Interviewer: The target is a peptide ABC transporter substrate-binding protein from Cyanobacteriota, or possibly one domain of it: MAQEFVSVSTDAPLPSVASQMQPPAPPNRECLKHILIGSPQVVRSTIHNLHVRGYAEVTAWSPLQPTTNPGEVMSVLLRYVVRE

The starting design is a 69-residue minibinder: SNYSRDPKILKKRIYALGERVIANPKVSEANKRQARFILRDVKEMEDSPFDVFFFINYVSYLEKVLAAA

The predicted pose of the binder on its target:
Amino acid sequence: MAQEFVSVSTDAPLPSVASQMQPPAPPNRECLKHILIGSPQVVRSTIHNLHVRGYAEVTAWSPLQPTTNPGEVMSVLLRYVVRE
Amino acid sequence: SNYSRDPKILKKRIYALGERVIANPKVSEANKRQARFILRDVKEMEDSPFDVFFFINYVSYLEKVLAAA
Repeated sequence: MAQEFVSVSTDAPLPSVASQMQPPAPPNRECLKHILIGSPQVVRSTIHNLHVRGYAEVTAWSPLQPTTNPGEVMSVLLRYVVRE
Repeated sequence: SNYSRDPKILKKRIYALGERVIANPKVSEANKRQARFILRDVKEMEDSPFDVFFFINYVSYLEKVLAAA
């Protein structure tokens, strides 16, 4: 088998933040959208830190996308959290 | 495969895919702008194993753009 590091990508939304469609929520779950905005270095560092802390895989974040502010990028993570 | 985790191999693949995206008339201008950003960003990044997953994300994005075109 080749690498399966990106199995989330079978129906992954298009990479731009504007193109990331929210899939239907599973029963008893809600979608939490995380948006990171900053320099590429700070955004990547933050994504690494969240990975090290066990919060999310690096590959679960959208590819970095420039914003309208020079030197600024954005990345998005969708997580489904259980309502209690 | 083994080369999918090597930063140098991933960067070469990103360059090749990015140029294909930019040259493809069926690709939207928004996706072409994103590809041009990716090529600039990757050129400035180090060949760091810490950044391998960011390179993988760029490869996955560019492949999907080309597949959808």

Where do they meet?

Designer: The binder's second and third helices, with the loop between them, face a patch of the target that mixes nonpolar residues, including I47, V58, P63, L64, P66 and V73, with polar ones such as R44, H48 and T59. All structures and effects on binding here are computed, not measured.

Interviewer: What does K to S at binder position 64, in helix 3, do?

Designer: It ranks about the same, so the starting design remains the current lead. The lysine only grazes the target's A12 and the serine has no lasting contact, so there seems little to lose, although the pose shifts.

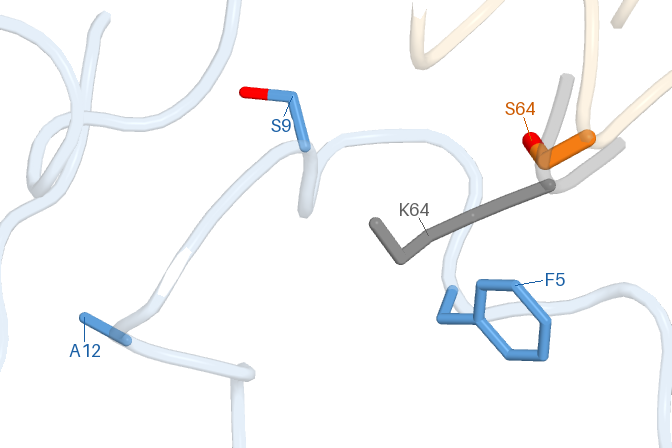
K to S at position 64, with the old side chain gray, the new one orange, and target residues F5, S9 and A12 blue. In every panel, a dashed line is a polar contact in that particular model; the text counts only contacts that most of the models share.

Interviewer: And Y to W at position 61, on the same helix?

Designer: That variant is a better predicted binder and becomes the current lead. Tyrosine lies against the target's P15 and P63, while tryptophan, in a shifted pose, keeps only P63. Aromatic rings pair well with proline, and the broader ring may cover this one more effectively.

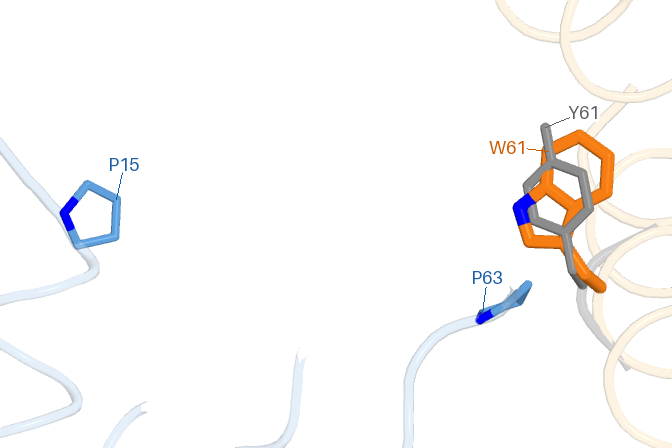
Y to W at position 61, with target residues P15 and P63.

Interviewer: With that tryptophan carried forward, what about D to F at position 41, in helix 2?

Designer: Predicted affinity is far lower. Aspartate forms a salt bridge with the target's R44, which an uncharged ring cannot replace. The variant has no reliable pose, so the lost bridge is a likely cause rather than a certain one.

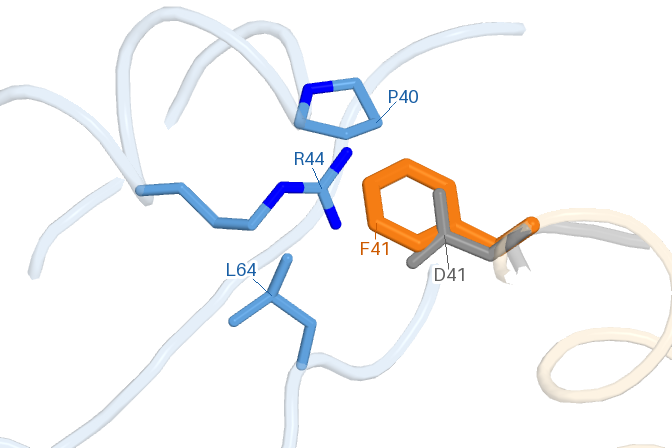
D to F at position 41, overlaid on the earlier pose, with target residues P40, R44 and L64.

Interviewer: How does M to D at position 45, in the loop, fare?

Designer: The calculation strongly disfavors it. Methionine rests against the target's R44, whereas aspartate makes a salt bridge to it and the pose moves. The binder's D41 already pairs with that arginine in the current lead, so a second acid may be worth less than the nonpolar packing it removes.

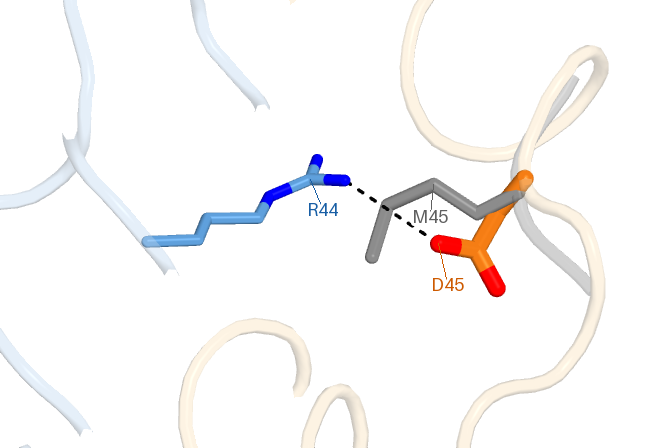
M to D at position 45, with the old binder overlaid on the new pose beside target residue R44.

Interviewer: What about F to L at position 37, in helix 2?

Designer: It ranks far worse. Phenylalanine nestles among the target's L64, P66 and V73, and with leucine the binder cannot be placed with confidence. Leucine is also hydrophobic, which suggests that the ring's size or flatness matters.

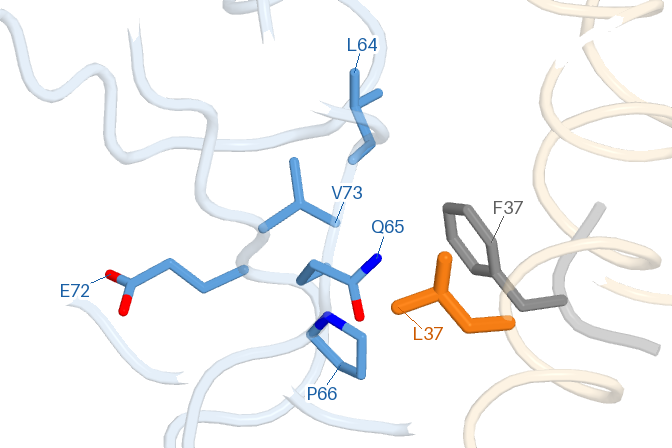
F to L at position 37, with target residues including L64, P66 and V73.

Interviewer: And Q to N at position 34, a turn earlier?

Designer: This is a poorer predicted binder. Glutamine hydrogen-bonds to the backbone of the target's L64 and leans on Q65. Asparagine merely brushes Q65 and P66. It has the same amide on a chain one carbon shorter, apparently too short to make that bond.

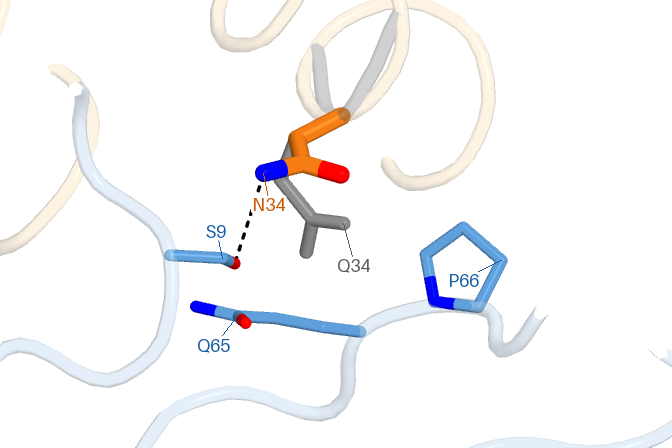
Q to N at position 34, with the old binder overlaid on the new pose near target residues Q65 and P66.

Interviewer: What happens with D to Y at position 41?

Designer: The variant ranks far worse. Tyrosine gives up the salt bridge to the target's R44, and no dependable pose emerges. Its hydroxyl seems no substitute for a charge, though both replacements here are bulky, so crowding could also contribute.

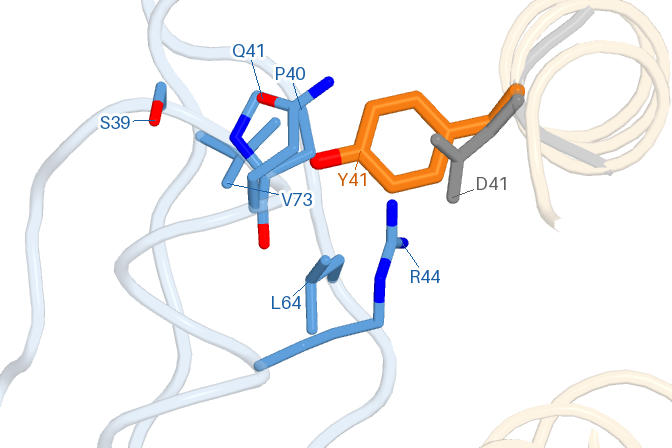
D to Y at position 41, overlaid on the earlier pose, with target residues including P40, R44 and L64.

Interviewer: And Q to E at position 34?

Designer: Predicted affinity is much lower. The hydrogen bond to the target's L64 backbone disappears, leaving faint contact with Q65 and P66. Glutamate has glutamine's length but, when charged, cannot donate a hydrogen bond. Together with asparagine, it suggests this position needs both reach and a donor.

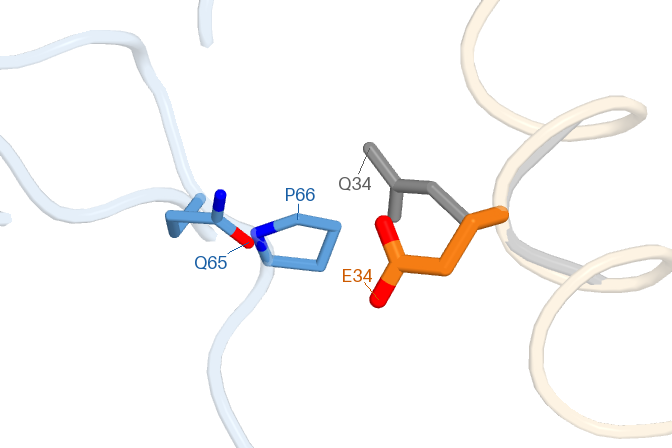
Q to E at position 34, with the old binder overlaid on the new pose near target residues Q65 and P66.

Interviewer: How about F to M at position 37?

Designer: It is a far poorer predicted binder. Methionine keeps the target's V73 and picks up P40, but loses L64 and P66. The pose shifts, bringing binder residues Q34, D41 and N57 against the target's P66, P40 and P63, respectively. Meanwhile, the binder's N57 loses the target's T59 and its hydrogen bond to the target's W61 backbone, and the binder's Y58 leaves P63. The phenylalanine ring may therefore help seat both helices.

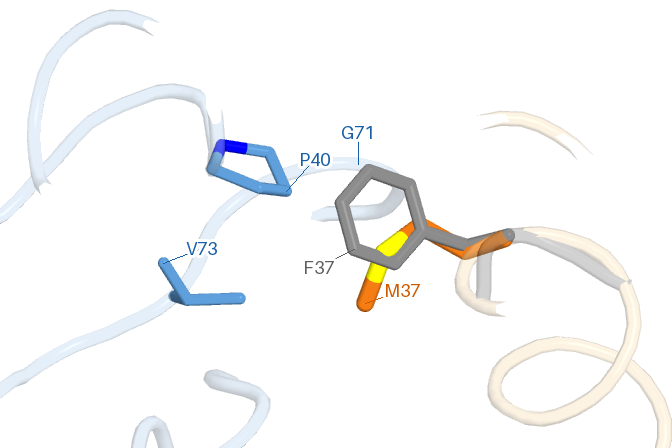
F to M at position 37, with the old binder overlaid on the new pose near target residues P40, G71 and V73.

Interviewer: What does F to V at position 54, in helix 3, give?

Designer: A variant that ranks far worse. Phenylalanine spans the target's R44, I47 and V58. Valine is probably too small to fill that space, though the resulting pose is too uncertain to show it.

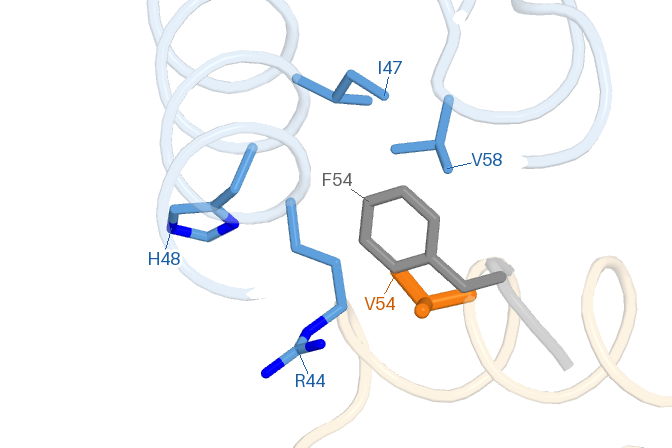
F to V at position 54, with target residues R44, I47, H48 and V58.

Interviewer: And its neighbor, F to W at position 53?

Designer: Predicted affinity is essentially unchanged, and the current lead stays. Either ring lies against the target's V58 and T59, so the extra bulk finds no new partner.

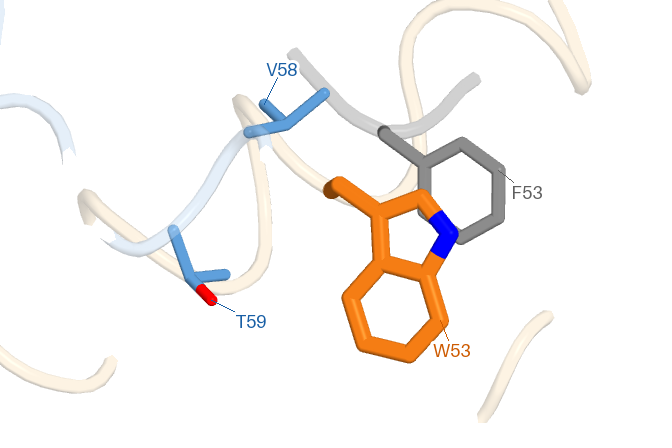
F to W at position 53, with target residues V58 and T59.

Interviewer: What about F to W at position 54?

Designer: It is heavily disfavored by the calculation. Phenylalanine's fit against the target's R44, I47 and V58 gives way to an unreliable pose. With both a smaller and a larger residue faring badly, this spot appears selective for shape.

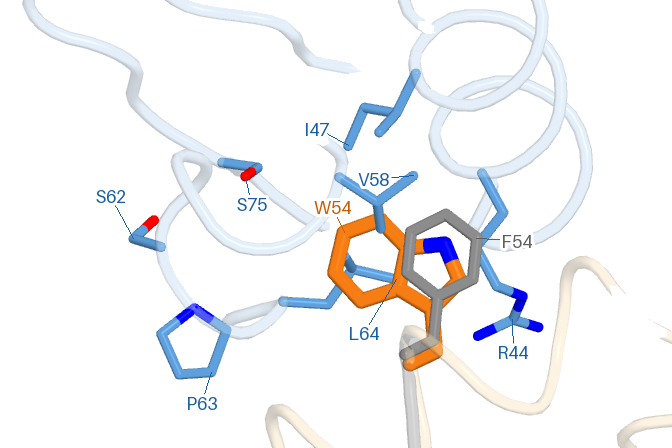
F to W at position 54, overlaid on the earlier pose, with target residues including R44, I47 and V58.

Interviewer: And F to G at position 53?

Designer: It ranks far better and becomes the current lead. Glycine hardly reaches the target's V58 and T59, where the ring sat, but the pose shifts so that the binder's I56 meets T59 and its N57 meets P63. Glycine usually destabilizes a helix, yet here removing the side chain may let helix 3 settle in a way neither phenylalanine nor tryptophan allows.

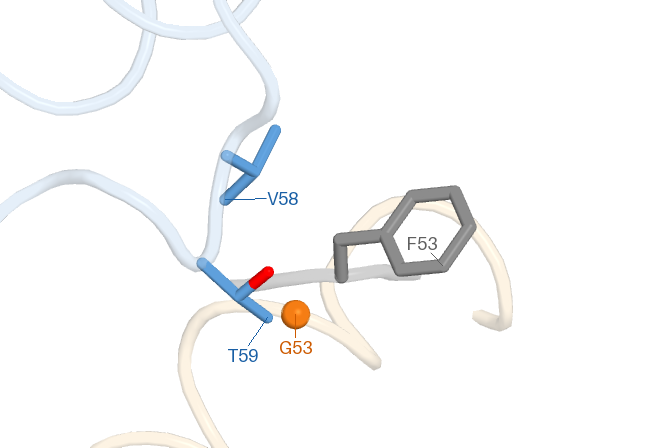
F to G at position 53, with target residues V58 and T59.

Interviewer: Keeping that glycine too, what does M to W at position 45 do?

Designer: Predicted affinity is lower. Tryptophan rests on the target's R44 as methionine does, and the binder's D51 even gains contact with the target's V58. The contacts don't explain the decline.

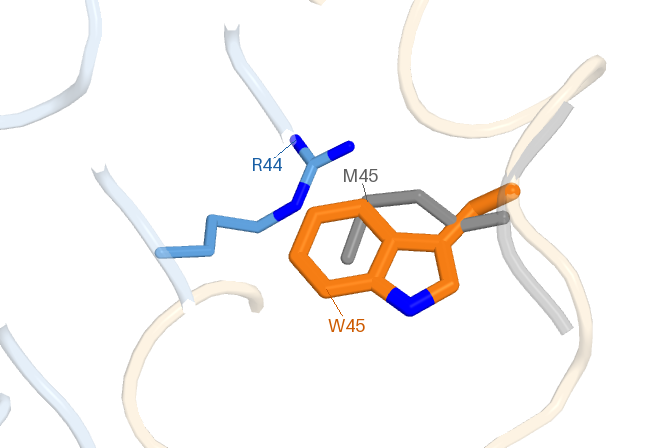
M to W at position 45, with target residue R44.

Interviewer: How about F to L at position 50, in the loop?

Designer: The calculation has no real preference, so phenylalanine stays. Its packing against the target's H48 is exchanged for a hydrogen bond from the binder's backbone to the same histidine, suggesting that the ring is dispensable.

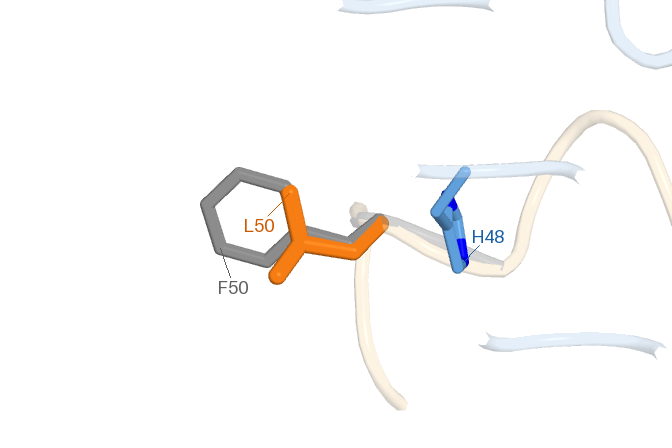
F to L at position 50, with target residue H48.

Interviewer: And N to E at position 31, in helix 2?

Designer: It ranks about level and is not kept. Asparagine just skims the target's L14, and glutamate finds no consistent partner, as might be expected at the edge of an interface.

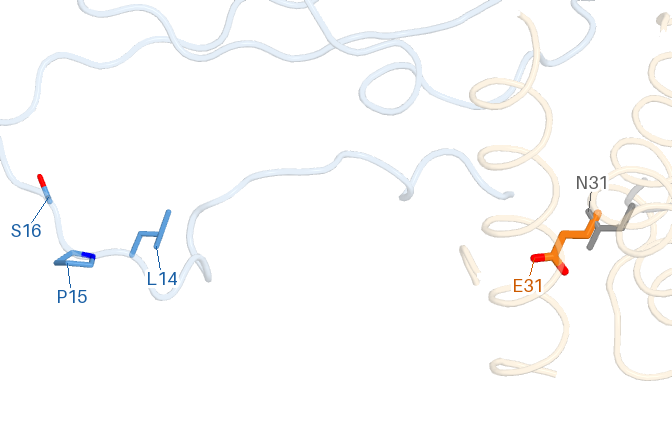
N to E at position 31, with target residues L14, P15 and S16.

Interviewer: Which design ranks best overall?

Designer: The one combining Y to W at position 61 with F to G at position 53: SNYSRDPKILKKRIYALGERVIANPKVSEANKRQARFILRDVKEMEDSPFDVGFFINYVSWLEKVLAAA

It is a far better predicted binder than the start, with a confidently modelled interface. Among its contacts, the binder's D51 hydrogen-bonds to the target's H48, while the target's D11 takes a hydrogen bond from the binder's S60 and a salt bridge from its K64. The neutral result at position 64 may therefore not hold in this pose.

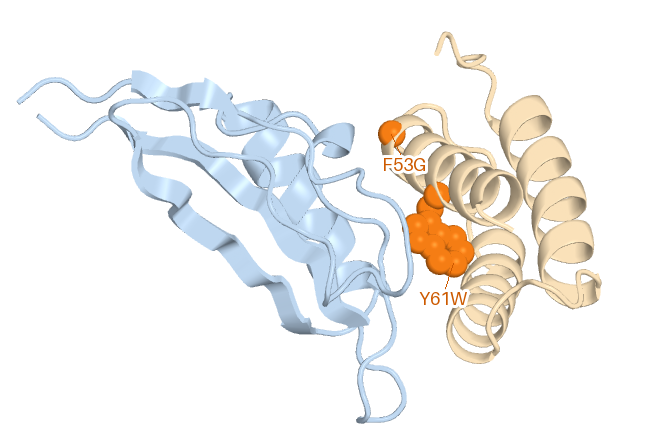
The whole final complex, with the target pale blue, the binder pale orange and the changed positions as orange spheres.

Interviewer: So what does this target want from a binder?

Designer: The predictions favor phenylalanines at binder positions 37 and 54, fitted to the target's nonpolar patches, and glutamine at 34 to reach its backbone. Around the target's R44, they favor aspartate at 41 for charge and methionine at 45 for packing. On helix 3, they prefer tryptophan at 61, against the target's P63, and glycine over a large ring at 53. Positions 31 and 50 tolerate the replacements tried. The predictions argue against aromatics at 41, aspartate or tryptophan at 45, a shorter or acidic residue at 34, losing the ring at 37, and resizing the side chain at 54.